# Changes to a minibinder against DarP

The target was the dual-action ribosomal maturation protein DarP, from Gammaproteobacteria.

Target sequence: MEQEYNDDDYISKSERKRESDRLQELGEKLMSLKPDDLNRLPLSDRLRRAIDESRRISAHEARRRHAQFVGRVMREDSGDQVEQALEALDNPYRARWLMDWLDKLLALADVRDSESMIQEMLEQYPHGDRQHLRNLCRNVLQARVAEDAERAAKDKFKRERRKLSDYLNEMEKLLPLY

Starting binder: MSELERLIEEARRLIGDDEDKRKVSEIIDRALERIERARRRGERKKSEAFEAQLIAYLKRLIKFLKEHPEAAAEKQ

Here is the predicted structure of the unmutated complex.
């Protein structure tokens, strides 16, 4: 008598529909991505194959039906992971964050401060390899030289900087936003 | 819950470019939907993890925008 309606039942039904519509929409987005962007997503083999199959479909109605299939595969294999990674692709500041972090690392007066910067980076990219990142940071910091240094030393610094930059980009490729 | 709301408000205030603001707002909205969905399902650990992820994103974004006002400026 006190409880005439069950808000949990209504919310759950509405949530289920919203989730299904979102996953279908995300299937459509996945099918439209350029290869470079698609390579940045943590796709299961099954999901990648389903997306690849979509390239052979040109009719709008057939593509819509296939998007529903892609969304179902995504829901079964990854749930929220691919959605979060798609959000990372939409983040307009991503590349600037990586370059800013690298510039700050290279500007450190006390190389011991790199440990807190590494910790900050791995909080954003928890799948990152801490020891590998630390080694890359140590190597580039040790290779820093003045502008008037010998060419060989400048070339070594550029190589070590590129190794670290490449790893930062690799971590970013595999990351959901959080 | 005031920390998350304050961070959202500050991030939106700091972004001057309309398209960047739209993109970040979409990211925030989808993250909030994800948090709420987990909460409604009783998945408290998931909901708390999603909220922490959004907070970390916003803190990083705000720090970057304060350090780089030109990145926040409206594009010509």
């Amino acid at each position: 008598m006190e409880q005439e309606y069950n808000d949990d039942d209504y919310i759950s039904k509405s949530e289920r529909k919203r989730e299904s519509d979102r996953l279908q929409e995300l299937g459509e987005k996945l099918m439209s991505l350029k290869p470079d962007d698609l390579n940045r997503l943590p796709l299961s083999d099954r999901l990648r194959r389903a997306i690849d199959e979509s390239r052979r479909i040109s009719a709008h109605e057939a593509r819509r039906r296939h998007a529903q299939f892609v969304g179902r595969v995504m829901r079964e294999d990854s749930g929220d992971q691919v959605e979060q990674a798609l959000e990372a692709l939409d983040n307009p500041y991503r590349a600037r964050w990586l370059m800013d972090w690298l510039d700050k690392l290279l500007a450190l007066a006390d190389v011991r401060d790199s440990e807190s910067m590494i910790q900050e980076m791995l909080e954003q990219y928890p799948h990152g390899d801490r020891q590998h990142l630390r080694n890359l940071c140590r190597n580039v910091l040790q290779a820093r030289v003045a502008e008037d240094a010998e060419r060989a030393a400048k070339d070594k610094f550029k190589r070590e900087r590129r190794k670290l930059s490449d790893y930062l980009n690799e971590m970013e490729k595999l990351l959901p936003l959080y | 819950m005031s920390e998350l709301e304050r961070l959202i408000e500050e991030a939106r205030r700091l972004i001057g470019d309309d398209e960047d603001k739209r993109k970040v707002s979409e990211i925030i909205d989808r993250a909030l939907e994800r948090i709420e969905r987990a909460r409604r399902r009783g998945e408290r650990k998931k909901s708390e993890a999603f909220e922490a992820q959004l907070i970390a994103y916003l803190k990083r974004l705000i720090k970057f925008l304060k350090e780089h006002p030109e990145a926040a400026a409206e594009k010509q």

Every structure and outcome here came from computational prediction, and none was measured in a lab.

## Round 1: L54M

With L54M in the binder, predicted binding stayed put. L54, in helix 3, had only grazed the target's C-terminal Y178, and the more flexible methionine found no lasting contact. The binder's I27 also lost touch with target L177. Position 54 seemed to contribute little, and the starting design remained the baseline, the best design so far.

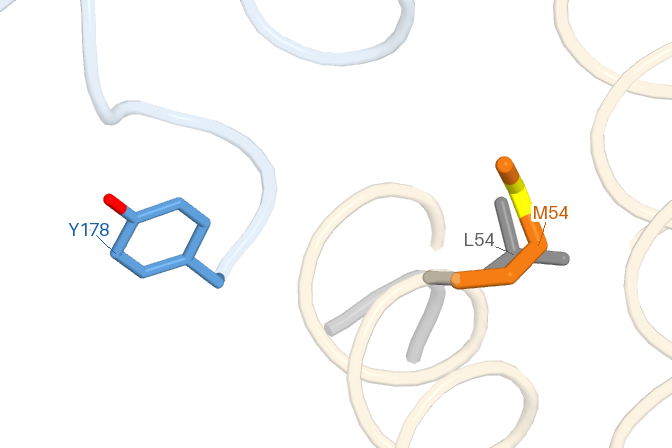
L54M near target Y178, with the old side chain in gray, the new one in orange and target residues in blue. Dashes in these pictures mark polar contacts in a single prediction; the text counts only contacts that most of the models share.

## Round 2: F50R

With F50R in place, the binder plausibly bound about as well as before, going by the prediction. F50, in helix 3, had rested against target D80. Arginine kept that contact and added a salt bridge to it. Elsewhere, binder R34 and R40 paired with target E83 and E15, but binder E26 approached the like-charged target E25, and I27 left target L177. The extra salt bridges brought no net benefit, so F50 stayed.

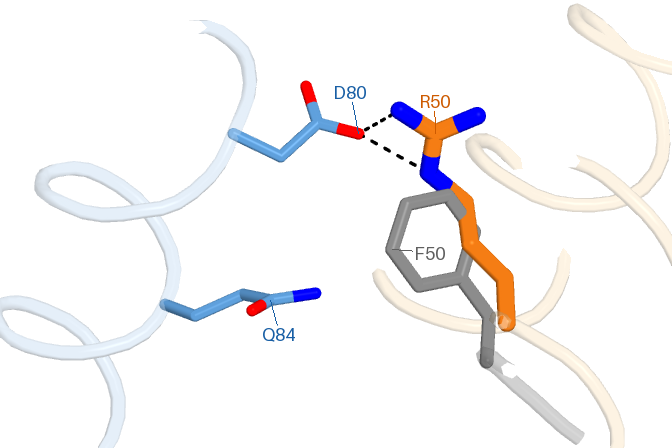
F50R with target D80 and Q84.

## Round 3: D20Y

When it came to D20Y, modelled binding got worse. D20, in helix 2, had sat against target P92 and Y93 and hydrogen-bonded to Y93. Tyrosine touched both residues but lost the hydrogen bond, and the contact between binder I27 and target L177 went too. A small carboxylate apparently served this spot better than a bulky ring, and D20 was kept.

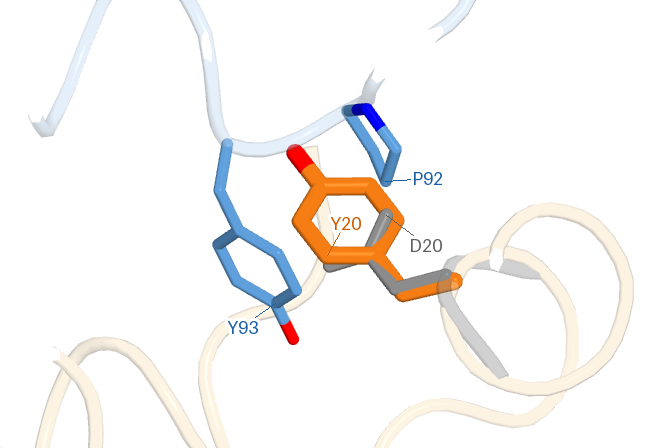
D20Y with target P92 and Y93, the old binder overlaid on the new pose.

## Round 4: L61I

L61I made the binder more potent in the prediction. Leucine and isoleucine both lay against target Y93 and W97 from helix 3, so the partners did not change. The new feature was a hydrogen bond from nearby binder Y57 to target N91. Isoleucine branches closer to the backbone, which may have seated the helix a little differently against the aromatic rings. L61I joined the baseline.

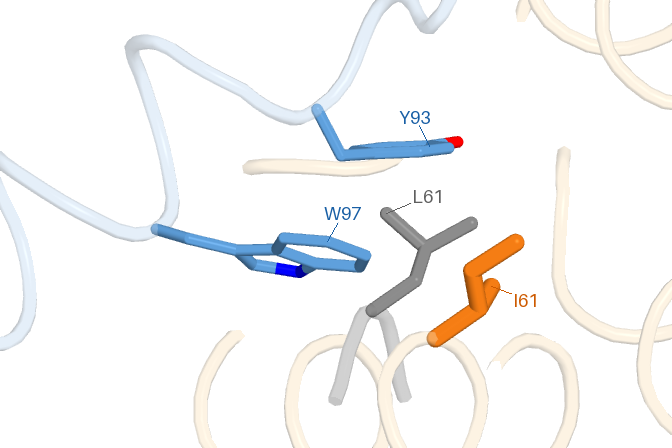
L61I with target Y93 and W97.

## Round 5: E74L

Introducing E74L left predicted binding steady. Position 74 lay in a loop near the binder's C-terminus, and neither glutamate nor leucine held a contact with the target. Trading the negative charge for a hydrophobic group offered no evident advantage, and the change was dropped.

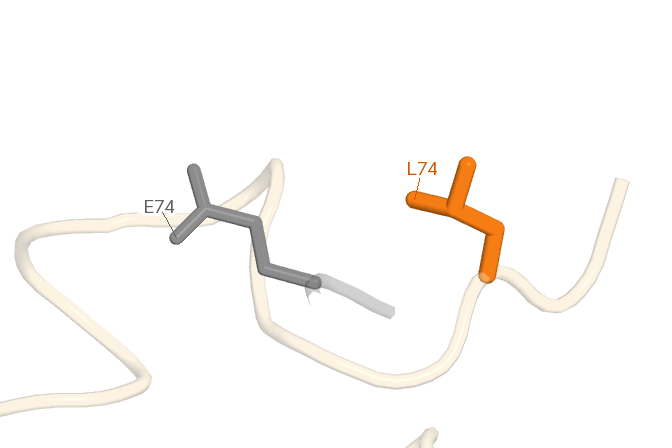
E74L, with no target residue close enough to show.

## Round 6: I27V

The I27V variant was predicted to bind far worse than the baseline. I27, in helix 2, had leaned on target N91. Valine, shorter by a methylene group, lost that contact and only brushed target E87, while binder R60 came away from target Q124. The size of the drop suggested that isoleucine's full reach was needed to fill this space, and I27 stayed.

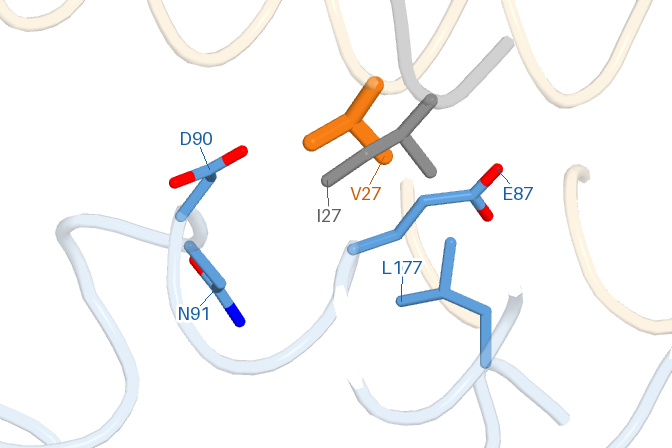
I27V with target E87, D90, N91 and L177.

## Round 7: R34K and I61L

With R34K and I61L made together, computed binding went down sharply. R34, in helix 2, had lain across target D80 and Q84 while forming a salt bridge with E87. Lysine kept the bridge and touched target Y178, but gave up D80 and Q84. Binder R37 lost its own bridge to D80, and binder D20 traded a bridge to target R96 for a hydrogen bond to Y93.

The restored L61 still met target Y93 and W97, but it undid the change adopted in round 4. Either substitution could have contributed to the loss, and neither was kept.

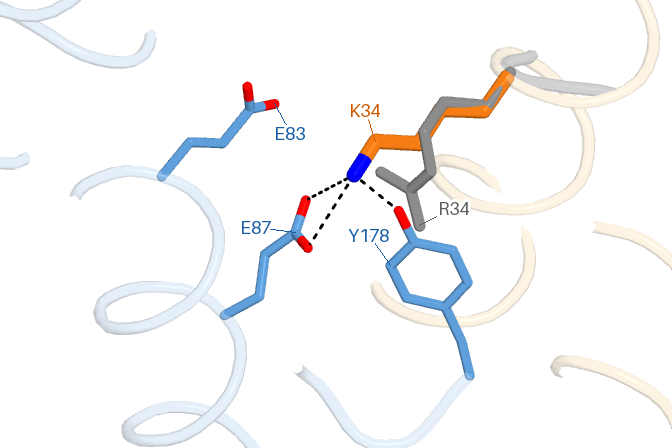
R34K with target E83, E87 and Y178, the old binder overlaid on the new pose.

## Round 8: R30Y

With R30Y in place, the prediction pointed to much weaker binding. R30, in helix 2, had touched target E87 and R22, despite sharing a charge with the latter. Tyrosine instead settled among target Q84, A85, A88, L177 and Y178, hydrogen-bonding to the backbone of the last two.

The binder's pose shifted, however. Its R34 left target D80 and Q84, and its D20 again exchanged the R96 salt bridge for a hydrogen bond to Y93. The ring seemed to gain its contacts at the expense of the wider interface, so R30 was retained.

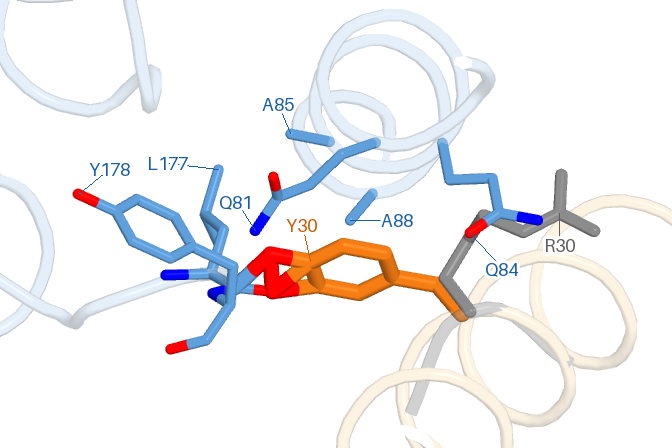
R30Y with target Q84, A85, A88, L177 and Y178, the old binder overlaid on the new pose.

## Round 9: L65I and E74R

As for L65I with E74R, predicted binding got better. At position 65 in helix 3, isoleucine touched target Y93 just as leucine had. At position 74, where glutamate had held no contact, arginine formed a salt bridge with target D103 and a backbone hydrogen bond with R96.

Neighboring binder residues also engaged: H68 hydrogen-bonded to target K104, A71 met D100, and A72 made a backbone hydrogen bond with R96. Binder E67 lost both its bridge to target K104 and its unfavorable closeness to D100, while binder D20 slipped off Y93. A positive residue anchoring the tail to an acidic patch was a plausible explanation, but neither change was tested alone. Both entered the baseline.

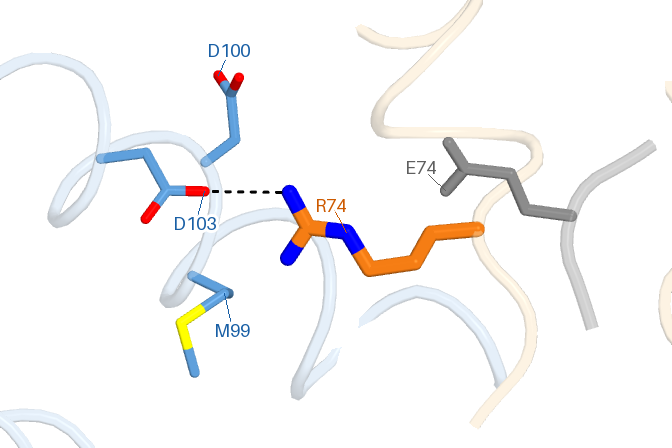
E74R with target M99, D100 and D103, the old binder overlaid on the new pose.

## Round 10: F50L and K63R

F50L plus K63R left the binder neither more nor less potent in the model. Both sat in helix 3. Leucine lost phenylalanine's contact with target D80 and only skimmed Q84, while position 63 had no stable partner as lysine or arginine. Binder R37 lost a salt bridge to target E83. Taken with round 2, this suggested that position 50 did not need a ring. The baseline stood.

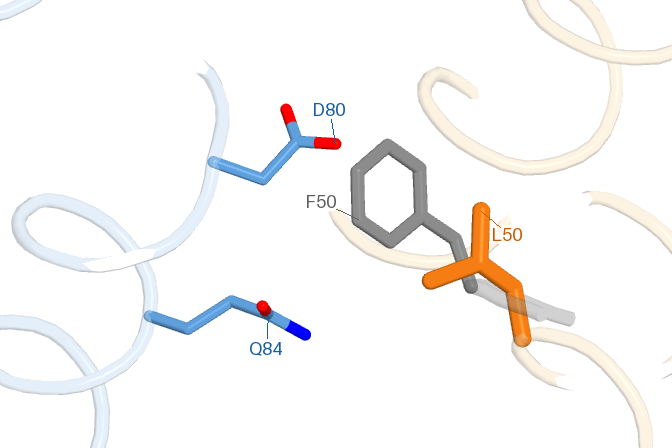
F50L with target D80 and Q84.

## Round 11: D17G

Introducing D17G gave essentially the same modelled binding. This residue, in the loop before helix 2, made no lasting target contact in either form. Losing a charge and adding backbone flexibility appeared to be tolerated there, but the change was not carried forward.

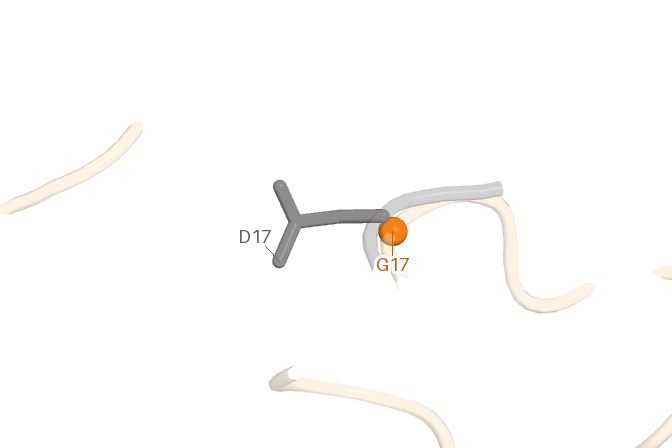
D17G, with no target residue near enough to be drawn.

## Round 12: D20Y

The D20Y variant, built this time on the updated baseline, was expected to bind far worse. D20 had been touching target P92 and forming a salt bridge with R96. With tyrosine, the binder could not be placed reliably on the target, so no new contacts could be read. As in round 3, the ring removed a carboxylate that had a polar partner, which probably mattered both times. D20 stayed.

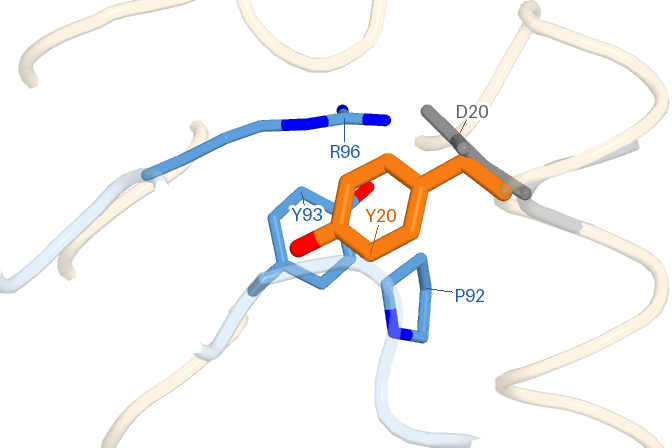
D20Y with target P92, Y93 and R96, the variant overlaid on the earlier design's pose.

## Round 13: I15L

On making I15L, predicted binding fell steeply. I15, in the loop after helix 1, had touched target Y93, and leucine did too. Farther off, binder E33 gained a salt bridge to target R22, while binder R37 lost its bridge to E83 and A71 left D100. These contacts did not readily explain so large a drop, though the different branching might have disturbed the binder's own packing. I15 was kept.

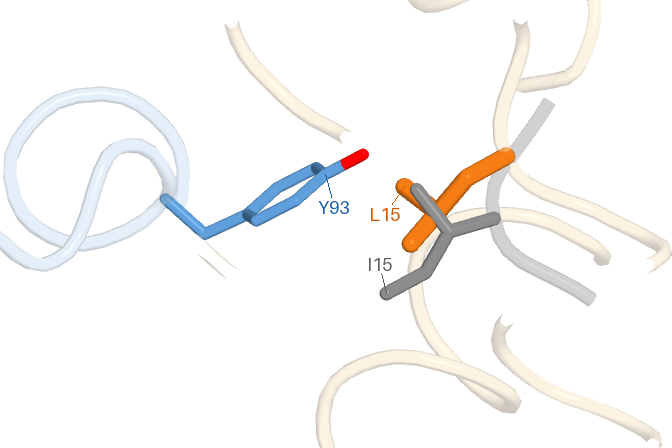
I15L with target Y93.

## Round 14: R34K and L54M

With R34K and L54M in place, the binder plausibly bound worse, according to the prediction. Lysine again kept the salt bridge to target E87 but lost D80 and Q84, and methionine again lost the faint touch on Y178. Binder R37 swapped its bridge to target D80 for one to E15, which binder R41 also paired with, and binder R30 left E87.

L54M alone had been neutral on the starting design, so suspicion fell on R34K, although it was never isolated. Arginine's broad, flat guanidinium group may cover this polar surface in a way lysine's amine cannot. Both changes were set aside.

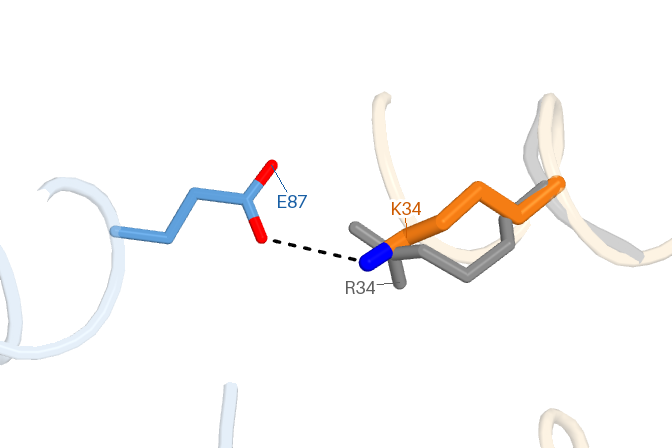
R34K with target E87, the old binder overlaid on the new pose.

## Round 15: Q53E

When it came to Q53E, computed binding stayed where it was. Q53, in helix 3, had hydrogen-bonded to target Q84 and touched Y178. Glutamate preserved the hydrogen bond and touched L177 instead. The two side chains are similar in size and both accept hydrogen bonds, which likely made them interchangeable. Q53 remained.

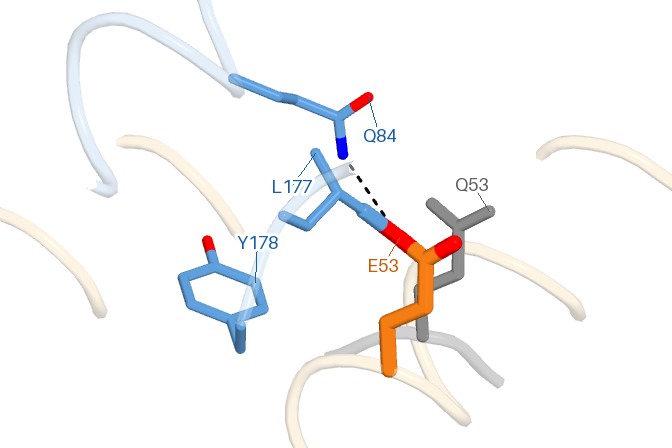
Q53E with target Q84, L177 and Y178.

## Round 16: K63R

K63R on its own made no real difference to predicted potency. Neither side chain engaged the target from this spot in helix 3, and the charge was conserved. That made it unlikely that K63R had masked an effect of F50L in round 10. The baseline was unchanged.

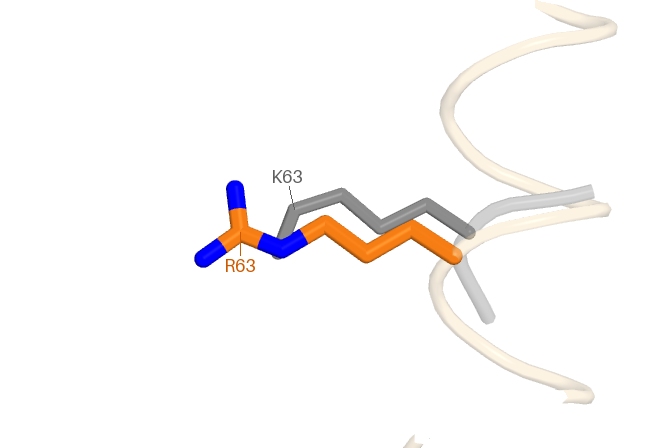
K63R, with no target residue within drawing range.

## Round 17: Y57G

Introducing Y57G gave tighter predicted binding. Y57, in helix 3, had hydrogen-bonded to target N91 and pressed against N91, W97, L177 and Y178. Glycine left only a slight touch on Y178. However, binder I27 now reached target Y178, and binder R34 gained a hydrogen bond to it and a salt bridge to E83. Binder V24 lost target P92, R37 lost E83, and R60 lost W97.

Glycine usually destabilizes a helix, so the benefit more likely came from removing bulk and giving target Y178 room to meet helix 2. The Y57 hydrogen bond gained in round 4 had proved dispensable. Y57G joined the baseline.

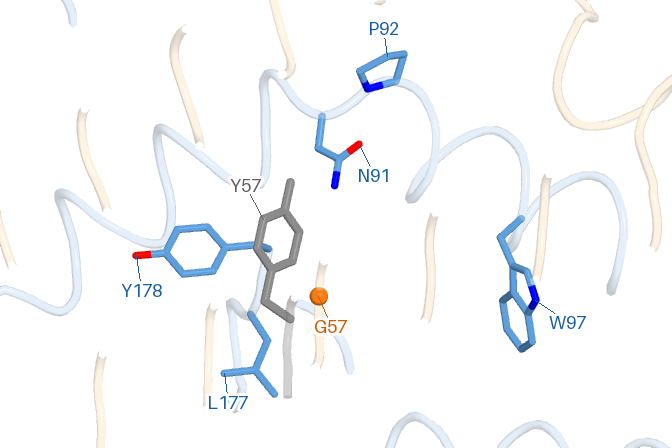
Y57G with target N91, P92, W97, L177 and Y178.

## Round 18: V24A

The V24A variant came out far worse in predicted binding. V24, in helix 2, had sat against target Y93, and alanine was too short to hold any contact. Binder R34 also lost its bridge to target E83, and relief of a like-charge approach between binder R40 and target R18 did not compensate. The trim probably left a gap beside the Y93 ring, and V24 was retained.

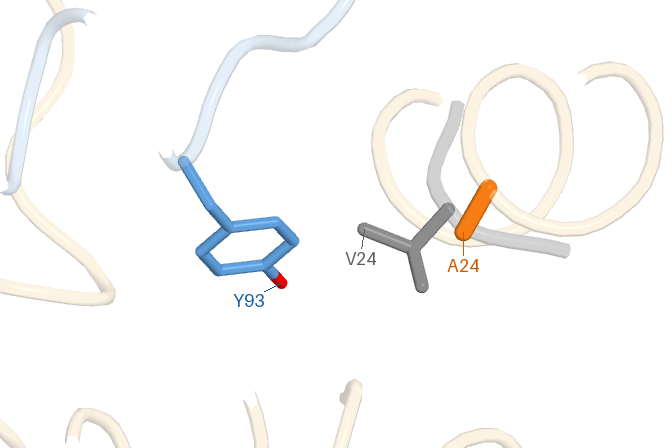
V24A with target Y93.

## The final design

The best design overall was the one from round 17, carrying Y57G, L61I, L65I and E74R. It was predicted to bind far better than the start, with a confidently modelled interface.

Final binder: MSELERLIEEARRLIGDDEDKRKVSEIIDRALERIERARRRGERKKSEAFEAQLIAGLKRIIKFIKEHPEAAARKQ

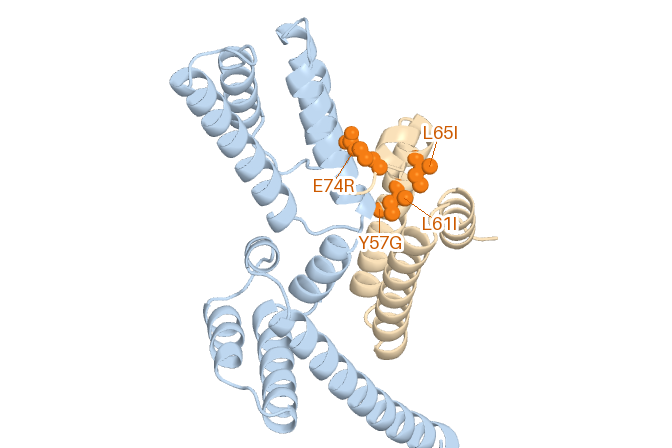
The final complex, with the target in pale blue, the binder in pale orange and the side chains that differ from the start as orange spheres.

## What DarP wanted from a binder

The predictions favored a closely fitted hydrophobic cluster around target Y93, built from binder I15, V24, I61, F64 and I65, with I27 against target N91 and Y178. Shape mattered, since isoleucine beat leucine at both 15 and 61 without any change of direct partners. At 57, glycine was preferred to tyrosine, apparently because it made room.

Around that cluster, the predictions favored complementary charges: binder D20 beside target R96, and R34 and R37 facing the acidic stretch of target D80, E83 and E87. R74 beside target D103 also belonged to the favored design, though its benefit was never separated from that of L65I. Binder positions 17, 50, 53, 54 and 63 tolerated the substitutions tried.

The changes to avoid, by these predictions, were shortening V24 or I27, putting leucine at 15, placing tyrosine at 20 or 30, and probably replacing R34 with lysine. How a side chain fitted the whole interface was a better guide than how many contacts it made itself.